Mutating a nanobody against a heavy-metal-associated domain

The target is a heavy-metal-associated domain-containing protein from Halobacteria: MERQTITVEDMNCTGCEQTVTKALTNIEGVRRADADHETDEVEVVVSDDTDEETLATAIYDAGFDLPA

The starting nanobody, numbered sequentially along its chain, is: QVQLVESGGGSVQAGGSLRLSCAASGQTSSIYWVGWFRQAPGKEREGVAALSWRYRITYYADSVKGRFTVSLDNAKNTVYLQMNSLKPEDTALYYCAAKRSSSLNVSSPEKYDYWGQGTQVTVSA

Predicted starting complex, target first:
């Protein structure tokens, strides 16, 4: 299990935090997700067999962006 | 084949800053992650920081979070480690490494396929 930090653009409220957190924790390999709209950061605790594409896809599908 | 060349190591007093560079060449399109590792005498090599090439997702060891920043200059295929507020316990040989897998286990040295030769960082009290 590793802790990763993801910058998620356009989170602007606690409702956005809940949406991102729910999208990420629905992933089988994600144990925890903690979003903070004031810093634009999400910390996740993920399993070894999760990959970055899975995280990115969940964030895009929830309606948010990652930095270019 | 990927070659990695570190630079920027040196000696500084505690509280100082250094910026390490890791220039990548060769088949850089195969890189998913670049990680920074360090090894002090008598200790095992440990993961310090890592950065996803495509999504810029980051990892930091707890001992360096808030003090170190990893970044990428995509035009130069170069990853940087900005080290601020340096402490004597940061003294180590620092390596960059490249990982050809997209998996999120980025702190484990055995998951990395290519390694630089290392650059020494020494922090005096």
């Amino acid at each position: 299990m590793e802790r990763q930090t993801i910058t998620v653009e356009d989170m602007n409220c606690t409702g956005c935090e809940q949406t991102v957190t729910k999208a990420l924790t629905n992933i089988e390999g994600v144990r925890r997700a903690d979003a903070d709209h004031e810093t634009d950061e999400v910390e996740v605790v993920v399993s070894d067999d999760t990959d970055e594409e899975t995280l990115a896809t969940a964030i895009y599908d929830a309606g948010f962006d990652l930095p270019a | 084949q990927v070659q990695l060349v570190e630079s920027g190591g040196g000696s500084v007093q505690a509280g100082g800053s250094l910026r390490l560079s890791c220039a990548a060449s060769g088949q850089t399109s195969s890189i998913y992650w670049v990680g920074w590792f360090r090894q002090a005498p008598g200790k095992e090599r440990e993961g310090v920081a890592a950065l996803s090439w495509r999504y810029r997702i980051t990892y930091y060891a707890d001992s360096v979070k808030g003090r170190f920043t990893v970044s990428l200059d995509n035009a130069k295929n170069t990853v940087y480690l900005q080290m601020n507020s340096l402490k004597p316990e940061d003294t180590a040989l620092y390596y960059c490494a490249a990982k050809r897998s997209s998996s999120l286990n980025v702190s484990s040295p055995e998951k990395y396929d290519y390694w630089g030769q290392g650059t020494q960082v020494t922090v005096s009290a």

All structures and binding outcomes here come from computation, and none has been measured.

1. The first candidate, I57L with S102V, is computed to be strongly unfavorable. In the starting binder, I57 of CDR2 rests against target I6, while S102 of CDR3 lies against target E52 and shares a backbone hydrogen bond with it. The candidate has no reliably predicted pose, so neither mutation can be singled out.

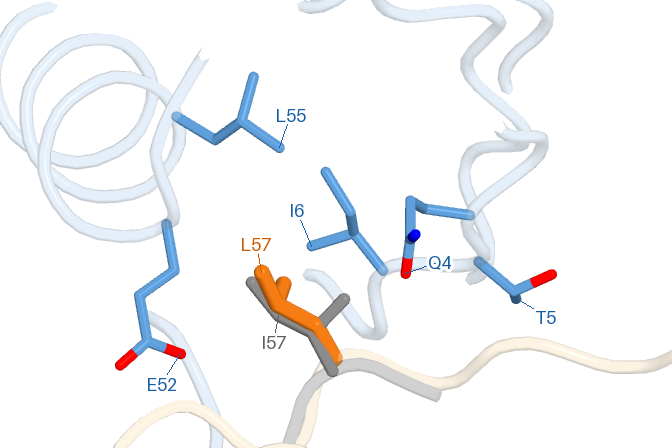
I57L near target Q4, I6 and L55, with the old side chain gray, the new one orange and target residues blue. In every panel, a dashed line is a polar contact in that particular model; only those that persist from model to model count as bonds in the text.

2. Combining Y55F, L104F and N105V is expected to reduce affinity sharply. Binder Y55 lies across target E52, E53, A56 and L66 and hydrogen-bonds to E53, which phenylalanine's side chain cannot do. Binder L104 nestles among target V46, T50, D51, E52 and L55, and binder N105 touches target D48. How the replacements sit is uncertain.

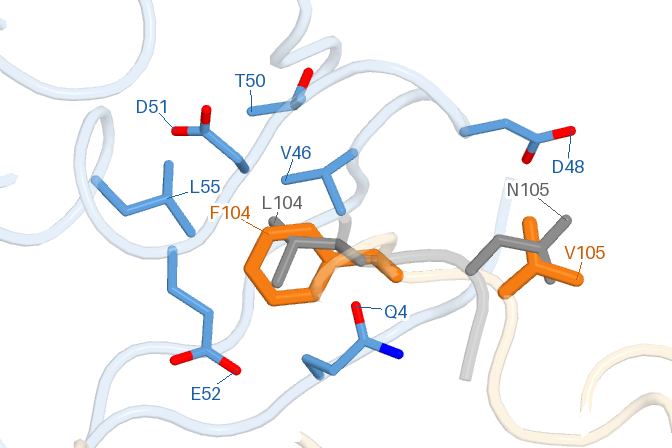
L104F and N105V beside target V46, D48, T50 and L55.

3. With I57M and S102F, the modelled interface deteriorates severely and no dependable pose emerges. A flexible methionine replaces the branched side chain against target I6. A large ring replaces the serine beside target E52, where it may be hard to accommodate.

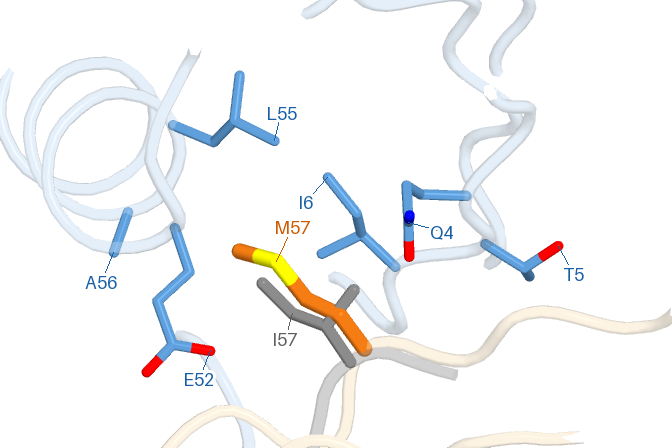
I57M with target Q4, I6, E52 and L55.

4. T28I and S108T are computed to be about neutral and are not kept. Binder position 28, in CDR1, makes no lasting target contact with either side chain, and position 108 loses only a glancing touch on target E2. Binder L104 gains a backbone hydrogen bond with target D48, without evident benefit.

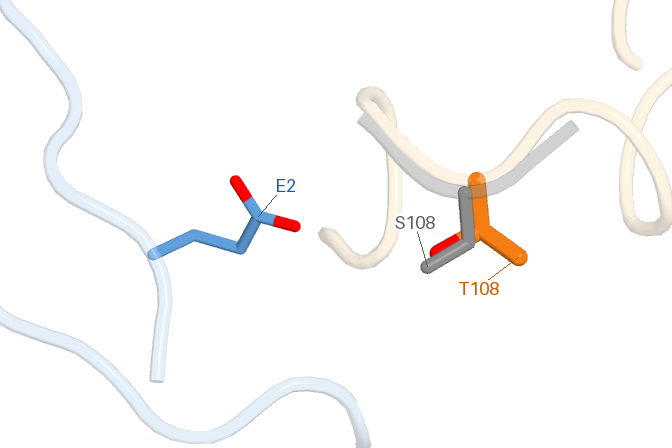
S108T next to target E2.

5. Y55I paired with S107G is expected to reduce affinity greatly. Isoleucine lacks the ring and hydroxyl that binder Y55 presents to the target's helix, and glycine removes the hydroxyl through which binder S107 bonds to target E2. Either loss could matter, but the pose is too uncertain to tell.

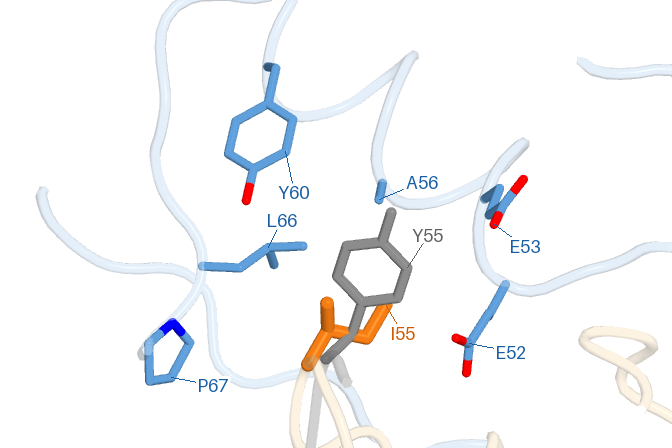
Y55I facing target E52, E53, A56 and L66.

6. The candidate carrying Y32N, L104F and S107P is computed to be highly unfavorable, again without a trustworthy pose. Binder Y32 only grazes target E52, but S107 bonds to target E2 through both backbone and side chain. Proline has neither an amide hydrogen nor a hydroxyl, and phenylalanine at binder position 104 may crowd its site.

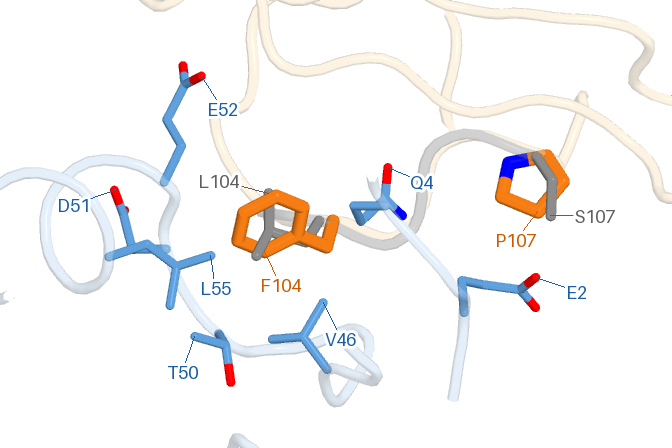
L104F and S107P near target E2, Q4, V46 and L55.

7. With Y32H, L104S and S107R, the modelled interface improves greatly, and this becomes the best design so far. Binder H32 hydrogen-bonds to target E52, and binder R107 adds packing and a salt bridge with target E2. Binder S104 gives up leucine's nonpolar contacts, but its hydroxyl bonds to the backbone of target T50, and its own backbone pairs with target D48 as well as T50. Binder W33 and I57 also settle against target Q4. Polar partners plausibly suit this acidic surface, although the mutations share the credit.

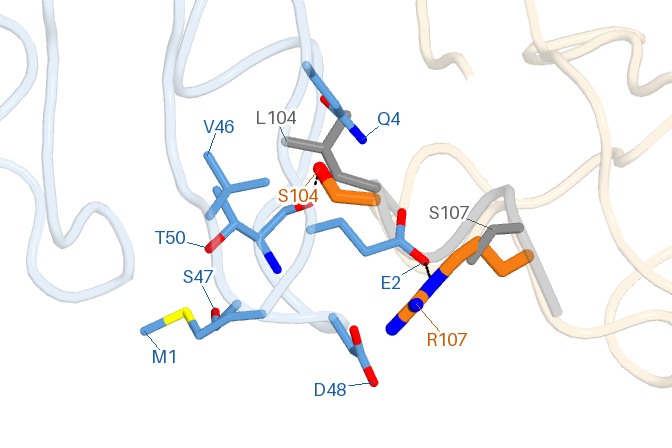
L104S and S107R with target E2, Q4, D48 and T50.

8. Adding Y55N, R56M and V106L to that design is expected to reduce affinity substantially. Binder R56 has only marginal contacts, and V106 holds target E2 through its backbone. The loss of Y55's broad contact with the target's helix is therefore a reasonable suspect, though no reliable pose is available to check it.

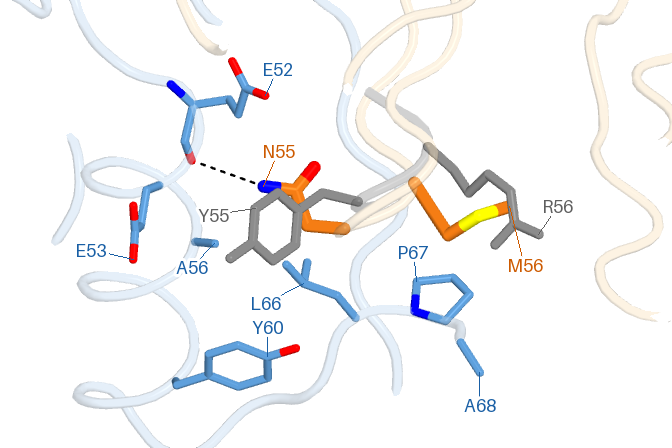
Y55N and R56M near target E53, A56, L66 and P67.

9. S104L with V106T is computed to be unfavorable. The restored binder leucine packs against target V46, T50, E52 and L55, and binder T106 adds a hydrogen bond to target E2. However, the serine hydroxyl's bond to the target T50 backbone disappears, as does binder W33's contact with target Q4. This suggests that a small polar residue suits position 104 better than added packing, though V106T may contribute.

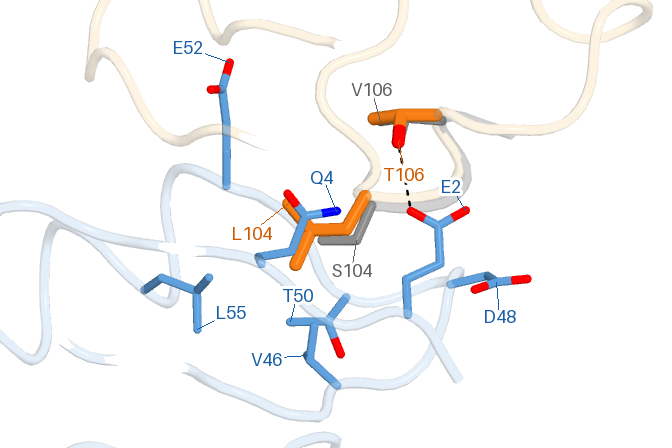
S104L and V106T beside target E2, V46, T50 and L55.

10. On introducing Y59E, S102H and N105I, the modelled interface deteriorates markedly. Binder E59 hydrogen-bonds to target Q4 but brings negative charge close to target E2. Binder H102 trades serine's hydrogen bond with target D51 for one with E52, while binder H32 loses its own bond to that glutamate. Binder I105 gives up contact with target D48. Repulsion and a loosened CDR3 probably outweigh the new bonds.

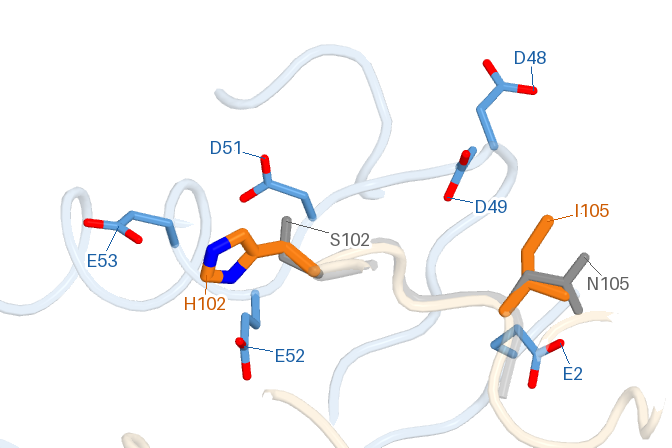
S102H and N105I near target D48, D51 and E52.

11. Together, S52E and Y55F are expected to reduce affinity steeply, and the pose cannot be assigned with confidence. Binder S52 hydrogen-bonds to target E52, so a glutamate here would probably set like charges face to face. Phenylalanine at binder position 55 also removes a hydroxyl near the acidic helix.

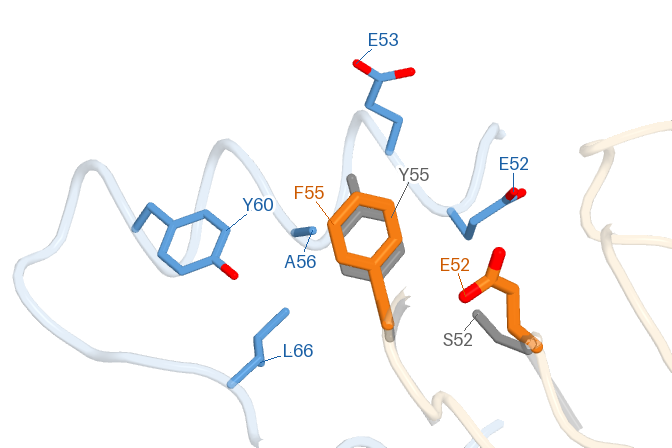
Y55F and S52E opposite target E52, E53 and A56.

12. Y55Q, S102D and S103D are computed to be very unfavorable as a set. Binder Q55 still touches target E52, A56 and L66 but no longer E53. Binder D102 keeps its backbone bond but sits close to the like charges of target D51 and E52, and binder D103 lies against target D49. Charge repulsion is a likely cost, and binder W33 also loses contact with target E52.

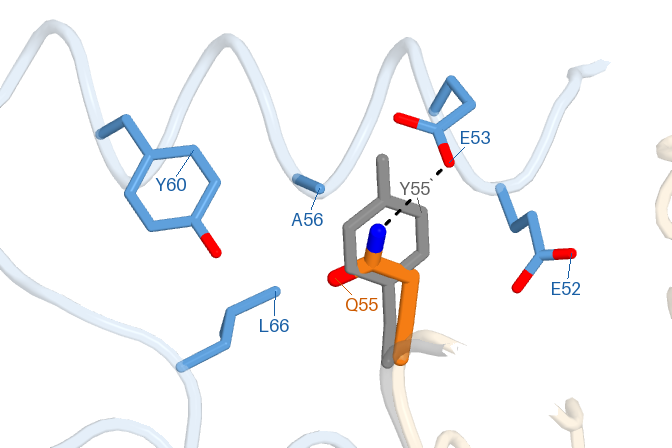
Y55Q with target E52, E53, A56 and L66.

13. The modelled interface deteriorates considerably with H32N and T58Y. Binder Y58 retains the backbone bond to target T5 and adds packing there, whereas binder N32 only brushes target E52. Losing histidine's hydrogen bond may be responsible, but the contacts do not readily explain so large a decline.

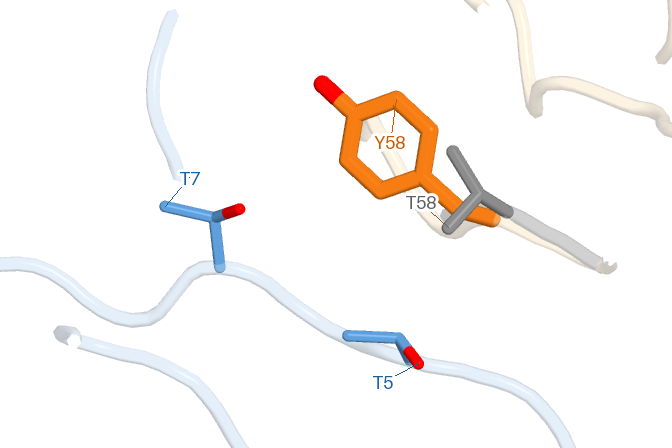
T58Y beside target T5 and T7.

14. R100E with N105G is expected to enhance affinity greatly, giving a new best design so far. Binder position 100 has no steady target contact before or after, so any effect there is presumably indirect. Binder G105 releases target D48 and makes a backbone hydrogen bond to target E2. Binder S104 now packs against target D48 and bonds to Q4 through its side chain instead of its backbone, while binder Y59 reaches target E2. Glycine's flexibility may let CDR3 settle more comfortably, although its effect is not isolated.

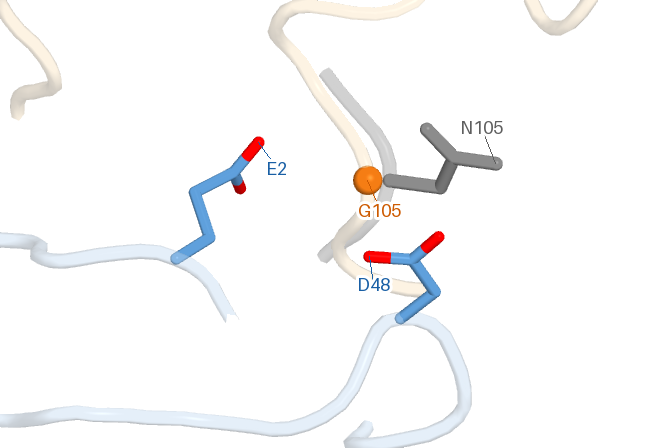
N105G with target E2 and D48.

15. Applied to this design, Y55N and S102K are computed to be strongly unfavorable. Binder K102 forms a salt bridge with target E53 but loses the hydrogen bond to D51. Binder N55 bonds to target E52 instead of E53, and binder S52 loses its bond to that same E52. A complementary charge apparently cannot make up for the disturbed network.

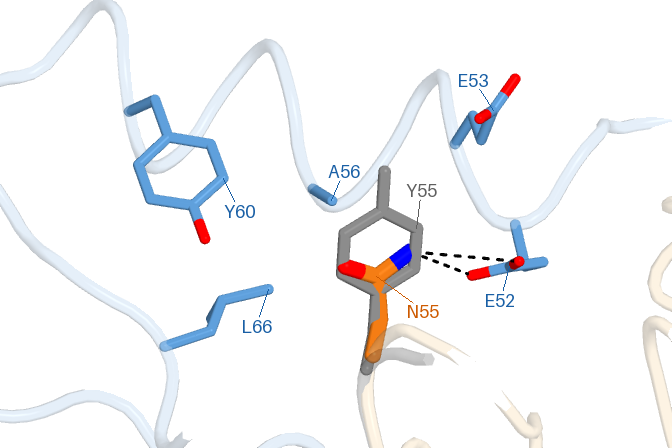
Y55N facing target E52, E53, A56 and L66.

16. I57N with R107K is expected to reduce affinity. Binder N57 still touches target I6 but loses Q4. Binder K107 preserves arginine's hydrogen bonds with target M1 and E2 and adds packing against E2. The likelier cost is thus a polar amide replacing isoleucine against nonpolar I6, though the mutations are not separated.

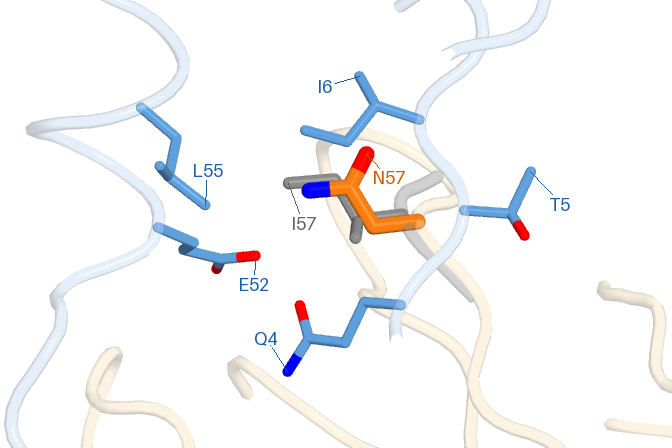
I57N near target Q4, T5 and I6.

The best design overall is candidate 14, which carries Y32H, R100E, L104S, N105G and S107R. It has a confidently modelled interface and is expected to bind far better than the start.

Its sequence is: QVQLVESGGGSVQAGGSLRLSCAASGQTSSIHWVGWFRQAPGKEREGVAALSWRYRITYYADSVKGRFTVSLDNAKNTVYLQMNSLKPEDTALYYCAAKESSSSGVRSPEKYDYWGQGTQVTVSA

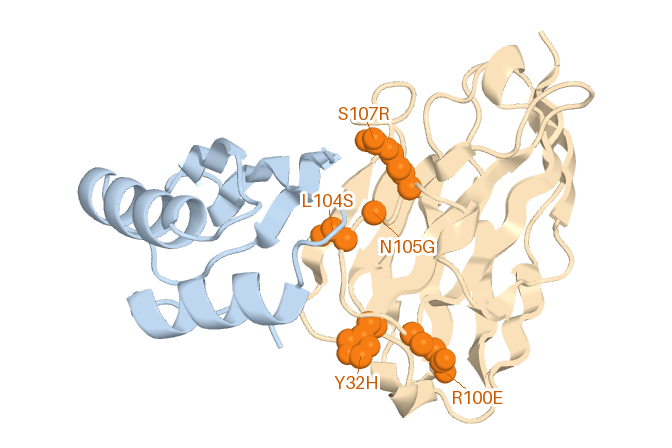
The final complex, with the target pale blue, the binder pale orange and side chains that differ from the start as orange spheres.

The predictions favor a binder that meets this acidic target with small polar side chains and backbone hydrogen bonds. In CDR3, that means S102 against target D51 and E52, S104 against target Q4, D48 and T50, and the backbone of G105, V106 and R107 around target E2. In CDR2, they favor Y55 across the target's helix and L66, S52 bonded to target E52, nonpolar I57 against target I6, and the T58 backbone paired with target T5. Binder W33 rests on target Q4 and E52, and framework K65 forms a salt bridge with target E43. Binder H32 is also retained, although its bond to target E52 is not evident in the final model.

The predictions argue against replacing binder Y55, I57 or S102, placing bulky nonpolar residues at 104 or 105, and putting acidic side chains beside target E2, D49, D51 or E52. Because every candidate combines mutations, these preferences for individual positions remain inferences.